# Designing a nanobody against a helix-turn-helix domain

The surface covered by the nanobody ran from a proline-bearing helical patch across to strands that displayed a tryptophan, a tyrosine and a lysine. It belonged to a helix-turn-helix type 11 domain-containing protein from Planctomycetia. All structures and binding effects described here were predicted by computation, not measured at the bench.

Target sequence: MLYDKSLAIGYRLEELIRLIRSGEHSTPALAKTLAVSVPTLSRDITALRQRGYCIRSVKLGSRWVYQLVSEPAEIPHL

Starting nanobody: DVQLVESGGGLVQPGGSLRLSCAYSGSTDGIYAMDWYRQAPGKERELVAGIMFDDDPDADSTNYADSVKGRFTISRDSAKNTVYLQMNSLKPEDTAVYYCNAQSFRGGEDYNYWGQGTQVTVSS

The predicted pose of the binder on its target:
Amino acid sequence: MLYDKSLAIGYRLEELIRLIRSGEHSTPALAKTLAVSVPTLSRDITALRQRGYCIRSVKLGSRWVYQLVSEPAEIPHL
Amino acid sequence: DVQLVESGGGLVQPGGSLRLSCAYSGSTDGIYAMDWYRQAPGKERELVAGIMFDDDPDADSTNYADSVKGRFTISRDSAKNTVYLQMNSLKPEDTAVYYCNAQSFRGGEDYNYWGQGTQVTVSS
């Protein structure tokens, strides 16, 4: 069974970026889709911000969603 | 389960200030956002302000209704498990029952919790 490896941190962060680009997913929807807790999702967002992703949280009606404002260039470590 | 206890409501003159508190307890690790709503007599409940919890409490995101921007400030103290609504430059139209709401995701499920409400009356 290879389930744990399919959600390795690198894979999960790439999937999170893909989901945030739509701007349509709520916090619980993201946590559910990625099979993580809210604290883990929050740390993943912090990790993306540290890699240069500009992510904001906005309230749309009754839902809080993450929006991707900008992405880093292909050299994210500087 | 989550319990919410609001406090700080009262009677104040126009131009005055109040600070509402919402203390949360119980199974709180799933809470990702807390909001203040208000309902005036004969009107629908409306969102006043919201705060989305960040891993770093200094990086929380906030949202405000247009009618309160610049006058109200939502904040939290994670060490005290409390969310605040600082209300400045109060107007008679701010008179309402103010409700605290917590949004939680836990065990794969969404939960919403509400406090009992606290009355704010702005009267000349």

Numbering runs sequentially along each chain and follows no antibody scheme. At the start, the nanobody's Tyr32 (CDR1) and Phe105 (CDR3) lay against the target's helical patch around Pro28 and Val38. Its Ala33, Asp35, Met52 and Gln103 met the target's strands around Lys59 and Trp64, while its Asp54 and Asp55 (CDR2) reached toward the target's Arg49 and Ser42.

All mutations were in the nanobody. Each mutant was built from, and compared with, the best design so far, called the incumbent.

## 1. Positions 51 and 105

The pair p.Ile51Leu and p.Phe105Ser was computed to be strongly unfavorable and was discarded. No reliable binding arrangement emerged. Phe105 had covered target Pro28, Ala31, Lys32 and Val38, whereas Ile51 in CDR2 had only grazed target Trp64. Replacing a broad ring with a small polar group plausibly left the helical patch bare, although either mutation could have contributed.

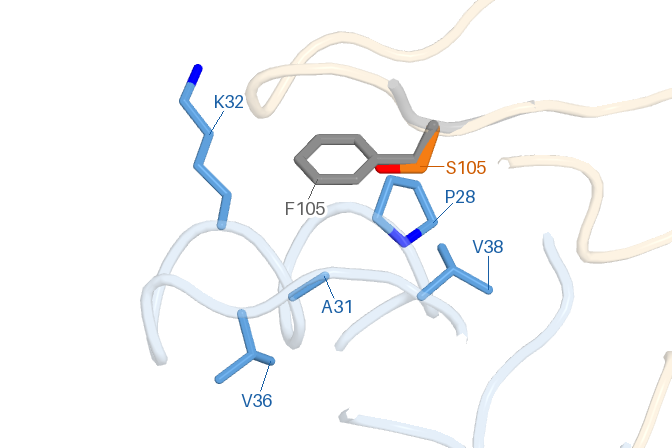
p.Phe105Ser laid onto the incumbent's pose near target Pro28, Ala31, Lys32 and Val38, with the old side chain gray, the new one orange and target residues blue. These views use one predicted model apiece and draw its polar contacts as dashes; the text follows the consensus of the predictions, so the two can differ.

## 2. Positions 52, 104 and 112

Together, p.Met52Leu, p.Ser104Arg and p.Asn112Asp were computed to be favorable, and this mutant became the incumbent. Leu52 kept methionine's contacts with target Trp64 and Tyr66 but gave up Thr27 and Ser57. A less flexible hydrocarbon may suit those aromatic rings. Neither CDR3 position touched the target consistently, before or after. Nanobody Asp55 gained a salt bridge to target Arg43 while Asp54 lost its own to Arg49, so the improvement had no single evident source.

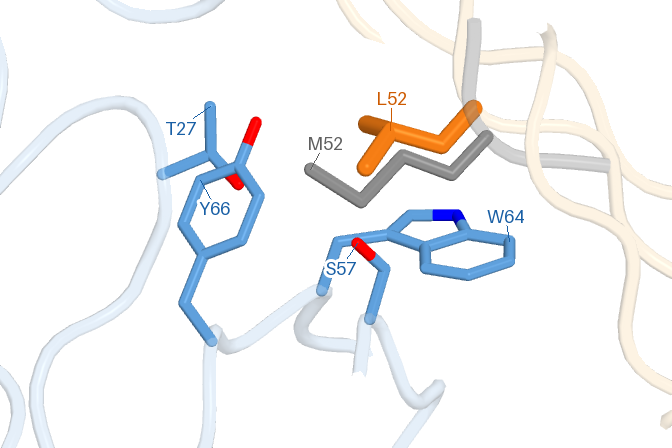
p.Met52Leu beside target Thr27, Ser57, Trp64 and Tyr66.

## 3. Positions 52, 54 and 103

Combining p.Leu52Met, p.Asp54Ser and p.Gln103Asp was computed to be unfavorable, so the incumbent stayed. Methionine met the same target rings as leucine. Ser54 lost aspartate's hydrogen bond to target Ser42 and only brushed Ser42 and Thr46. Gln103 had hydrogen-bonded to target Lys59 and the Ser62 backbone, whereas Asp103 formed just a salt bridge to Lys59. Glutamine can both donate and accept hydrogen bonds, a versatility that charge may not have replaced.

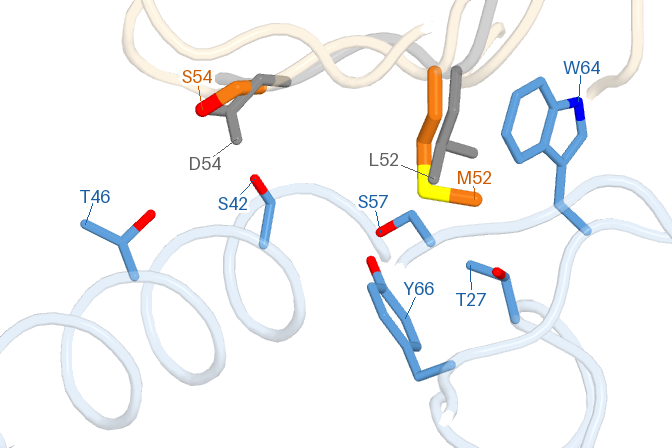
p.Leu52Met and p.Asp54Ser with target Ser42, Thr46, Trp64 and Tyr66.

## 4. Positions 32, 103 and 105

The mutant carrying p.Tyr32Trp, p.Gln103Glu and p.Phe105Leu was computed to be unfavorable and was dropped. Trp32 retained tyrosine's contacts with target Thr27, Pro28 and Val38 and added Trp64. Glu103 formed a salt bridge to target Lys59 but lost the Ser62 backbone bond. Leu105 reached only target Pro28, suggesting that a hydrophobic side chain without a ring covered too little of the patch.

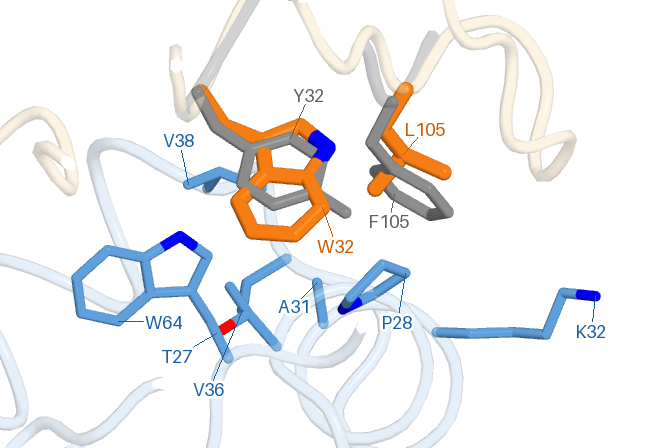
p.Phe105Leu and p.Tyr32Trp with target Thr27, Pro28, Ala31, Lys32, Val38 and Trp64.

## 5. Positions 54, 55 and 103

With p.Asp54Leu, p.Asp55Ala and p.Gln103Asn, the change was computed to be highly unfavorable, and none was kept. The complex could not be modelled with confidence. Both aspartates had hydrogen-bonded to target Ser42, Asp55 through a backbone bond, and Asp55 had also paired with target Arg43. Shortening Gln103 may have put target Lys59 and Ser62 out of reach. With separate polar sites altered at once, the cause remained open.

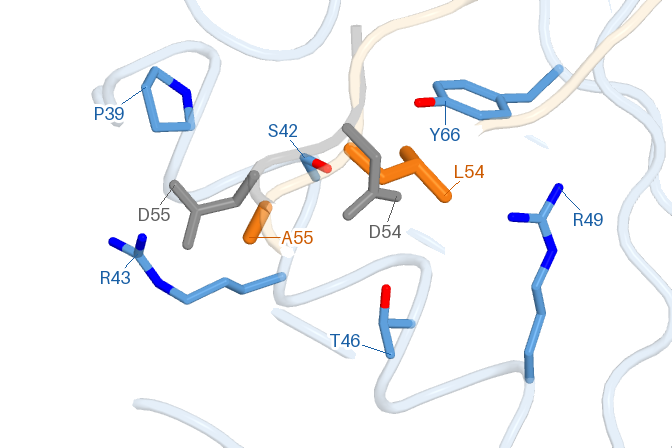
p.Asp55Ala and p.Asp54Leu near target Pro39, Ser42, Arg43 and Arg49.

## 6. Positions 51, 52 and 110

Introducing p.Ile51Leu, p.Leu52Tyr and p.Asp110Arg was computed to be strongly unfavorable, leaving the incumbent in place. The prediction yielded no trustworthy complex. Tyrosine may have been too bulky for leucine's place against target Trp64 and Tyr66. In CDR3, Asp110 had rested on target Pro28, and arginine brought a longer, oppositely charged group there. The subtler change at 51 could not be judged separately.

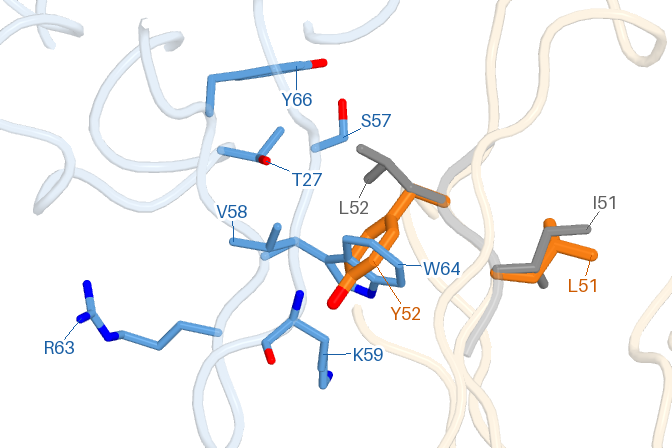
p.Leu52Tyr and p.Ile51Leu laid onto the incumbent's pose near target Ser57, Lys59, Trp64 and Tyr66.

## 7. Positions 32 and 50

The mutations p.Tyr32Thr and p.Gly50Lys were computed to be very unfavorable and were rejected. No dependable placement was found. Threonine probably could not span target Thr27, Pro28 and Val38 as tyrosine had. Gly50 in CDR2 had lightly touched target Trp64, and lysine there may have added unwelcome bulk and positive charge near target Lys59.

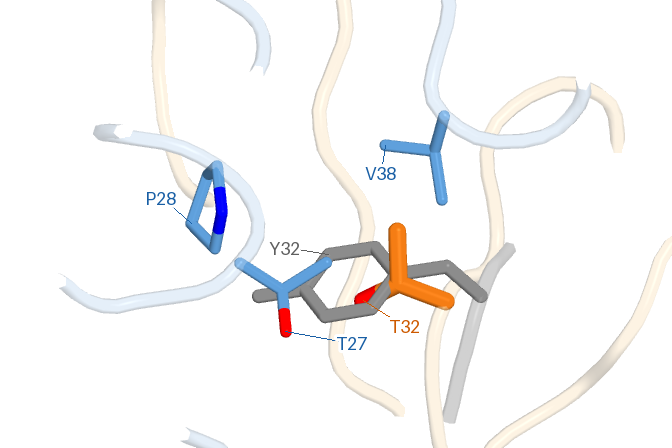
p.Tyr32Thr laid onto the incumbent's pose beside target Thr27, Pro28 and Val38.

## 8. Positions 32, 52 and 108

For p.Tyr32Asp, p.Leu52Lys and p.Gly108Leu, the effect was computed to be strongly unfavorable, and the incumbent stood. Asp32 hydrogen-bonded to target Thr27 but abandoned Pro28 and Val38. Lys52 lay along target Ser57, Trp64 and Tyr66, hydrogen-bonding to the last, and Leu108 in CDR3 leaned on target Lys32. Nanobody Asp54 regained target Arg49, but Asp55 lost its bonds to target Ser42 and Arg43, and Gln103 its bond to Lys59. The new contacts apparently did not repay these losses or the cost of placing charges against nonpolar surface.

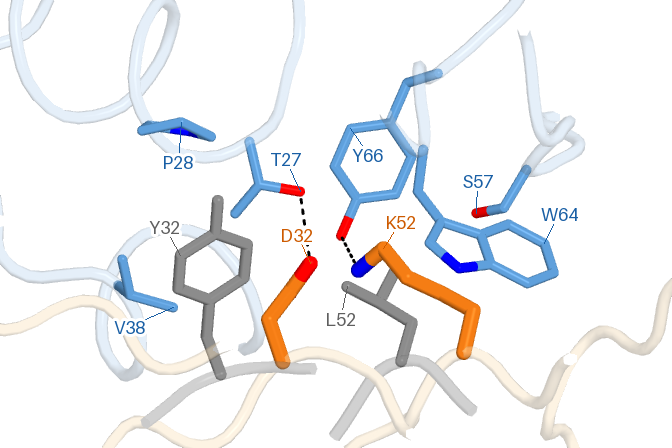
p.Leu52Lys and p.Tyr32Asp with target Thr27, Pro28, Val38, Trp64 and Tyr66.

## 9. Positions 105 and 108

Pairing p.Phe105Gln with p.Gly108Phe was computed to be markedly unfavorable, and both were set aside. Gln105 only skimmed target Pro28 and Val38, while Phe108 settled against target Lys32. The nanobody shifted, and its Asp55 lost the backbone bond to target Ser42. A ring at 108 seemed no substitute for one at 105.

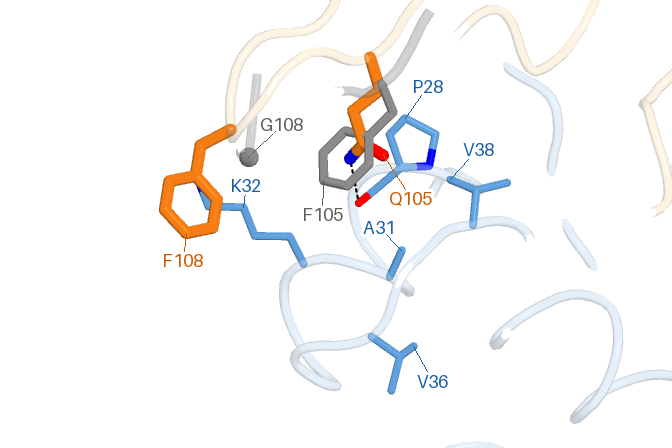
p.Phe105Gln and p.Gly108Phe with target Pro28, Ala31, Lys32 and Val38.

## 10. Positions 105 and 109

The combination of p.Phe105Tyr and p.Glu109Lys was computed to be favorable and supplied the next incumbent. Tyr105 preserved the ring's contacts with target Pro28, Ala31, Lys32 and Val38. Position 109 in CDR3 made no lasting contact with either charge. The contacts therefore did not explain the gain, though they suggested that the patch tolerated a hydroxyl on the ring.

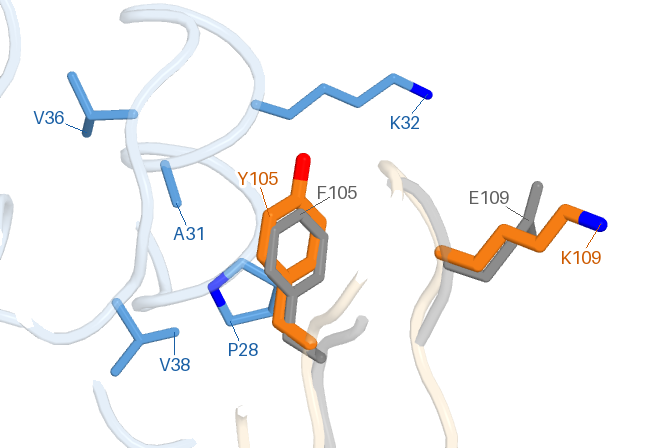
p.Phe105Tyr and p.Glu109Lys with target Pro28, Ala31, Lys32 and Val38.

## 11. Positions 32 and 51

Making p.Tyr32Glu and p.Ile51Leu was computed to be strongly unfavorable, so neither was retained. Glu32 hydrogen-bonded to target Thr27 and still touched Pro28 and Val38, and nanobody Asp35 gained close contact with target Lys59. Leu51 grazed target Trp64 just as isoleucine had. A carboxylate beside proline and valine is costly to strip of water, which could explain the result. However, p.Ile51Leu had appeared only in much poorer mutants and might have shared the blame.

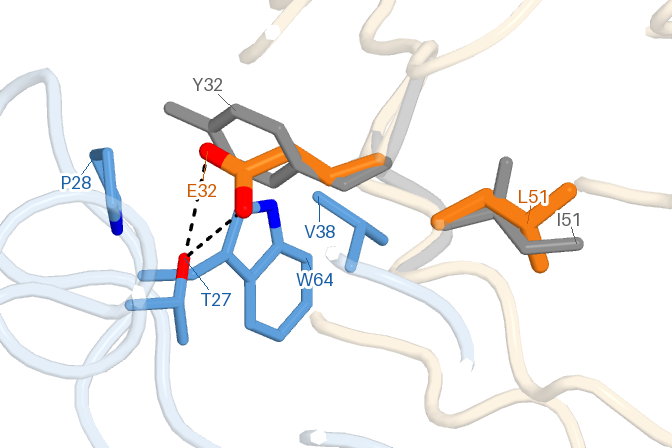
p.Tyr32Glu and p.Ile51Leu with target Thr27, Pro28, Val38 and Trp64.

## 12. Positions 52, 55 and 105

The set p.Leu52Met, p.Asp55Val and p.Tyr105Phe was computed to be unfavorable and was not adopted. The contacts at 52 and 105 were unchanged. Val55 kept the backbone bond to target Ser42 but exchanged Arg43, including the salt bridge, for contact with Pro39. That exchange may have mattered, but so might the return to the starting residues at the other positions.

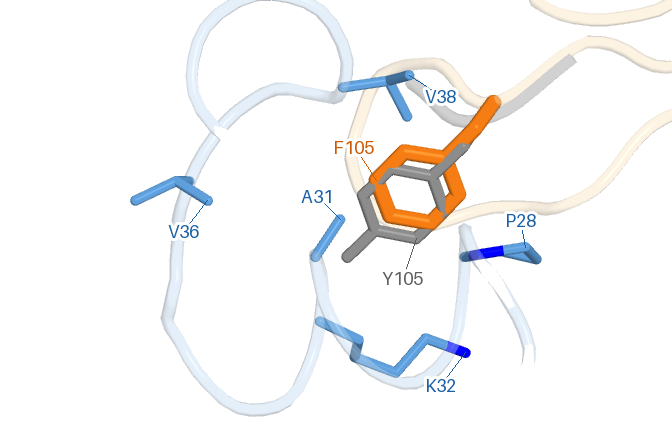
p.Tyr105Phe beside target Pro28, Ala31, Lys32 and Val38.

## 13. Positions 33 and 50

Jointly, p.Ala33Tyr and p.Gly50Tyr were computed to be highly unfavorable, and the incumbent remained. No credible complex was obtained. Ala33 had sat against target Trp64, with Gly50 at its fringe. These small residues probably left room for the target's indole ring, which the tyrosines would have crowded.

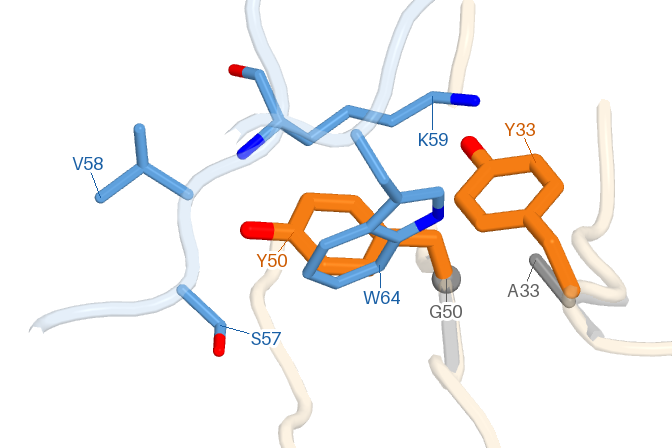
p.Gly50Tyr and p.Ala33Tyr laid onto the incumbent's pose near target Ser57, Lys59 and Trp64.

## 14. Positions 35, 54 and 55

A mutant with p.Asp35Thr, p.Asp54Glu and p.Asp55Tyr was computed to be unfavorable and went no further. Thr35 in CDR1 touched target Lys59 but lost aspartate's salt bridge to it and the hydrogen bond to Trp64. Glu54 kept target Ser42 and added a salt bridge to Arg49. Tyr55 held the Ser42 backbone bond and lay against target Arg43 without charge pairing. The added bridge seemingly could not offset the lost polar bonds.

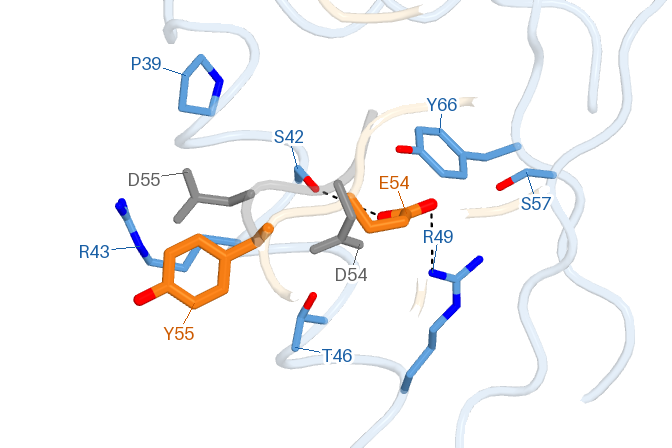
p.Asp55Tyr and p.Asp54Glu with target Ser42, Arg43 and Arg49.

## 15. Positions 34, 55 and 108

Taken together, p.Met34Val, p.Asp55Ala and p.Gly108Tyr were computed to be favorable, and the mutant replaced the incumbent. Ala55 lost the salt bridge but nestled against target Pro39 and Arg43, keeping the backbone bond to Ser42. Position 34 in CDR1 still had no stable target contact, and Tyr108 merely brushed target Lys32, as glycine had. Nanobody Asp35 gained close contact with target Lys59, while Asp54 lost its bond to target Ser42. No mutation could be credited alone, but the Arg43 bridge appeared dispensable, and alanine at 55 was unlikely to explain mutant 5 by itself.

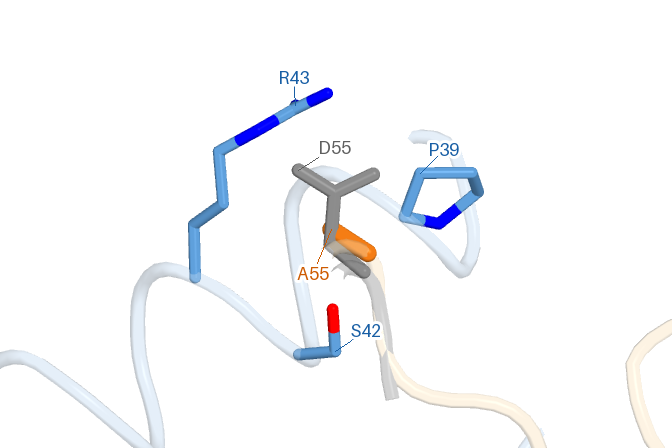
p.Asp55Ala beside target Pro39, Ser42 and Arg43.

## 16. Positions 32 and 108

Applying p.Tyr32Trp and p.Tyr108Gly was computed to be unfavorable, and the incumbent was kept. Trp32 again added target Trp64 to tyrosine's contacts, and Gly108 stayed marginal to target Lys32. Nanobody Asp54 recovered its bond to target Ser42, but Gln103 lost those to target Lys59 and the Ser62 backbone. The larger ring may have disturbed the fit, although removing Tyr108 could also have contributed.

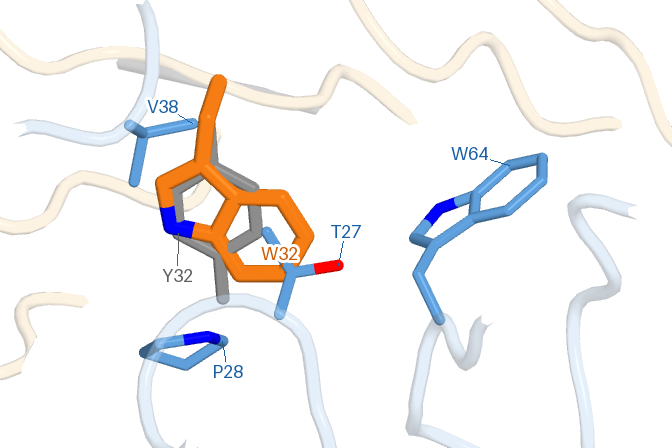
p.Tyr32Trp beside target Thr27, Pro28, Val38 and Trp64.

## What this target wants from a binder

Mutant 15 was the best design overall, computed to be far more favorable than the start and modelled with a confident interface. It carried p.Met34Val, p.Met52Leu, p.Asp55Ala, p.Ser104Arg, p.Phe105Tyr, p.Gly108Tyr, p.Glu109Lys and p.Asn112Asp.

Final nanobody: DVQLVESGGGLVQPGGSLRLSCAYSGSTDGIYAVDWYRQAPGKERELVAGILFDADPDADSTNYADSVKGRFTISRDSAKNTVYLQMNSLKPEDTAVYYCNAQRYRGYKDYDYWGQGTQVTVSS

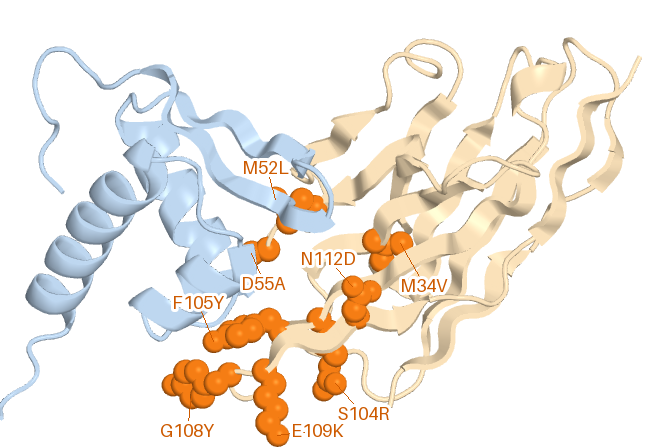
The whole final complex, with the target pale blue, the nanobody pale orange and side chains that differ from the start as orange spheres.

Because mutations always came in groups, preferences at single positions were inferences. Over the target's Pro28 and Val38, the predictions favored aromatic rings, best represented by nanobody Tyr32 and Tyr105, with Asp110 alongside. Around target Trp64 and Tyr66, they favored the nanobody's small Ala33 and Gly50 and its aliphatic Leu52. Target Lys59 was held by nanobody Asp35 and the neutral amide of Gln103, supported by framework Leu47 and Asn63. At nanobody position 55, alanine sufficed to meet target Pro39 and Arg43 while preserving the backbone bond to Ser42.

The predictions disfavored mutants with small or acidic residues at nanobody position 32, or even the larger tryptophan. They also disfavored those that removed the ring at 105, crowded target Trp64, carried leucine at 51, or replaced Asp35 or Gln103, even when a new salt bridge formed.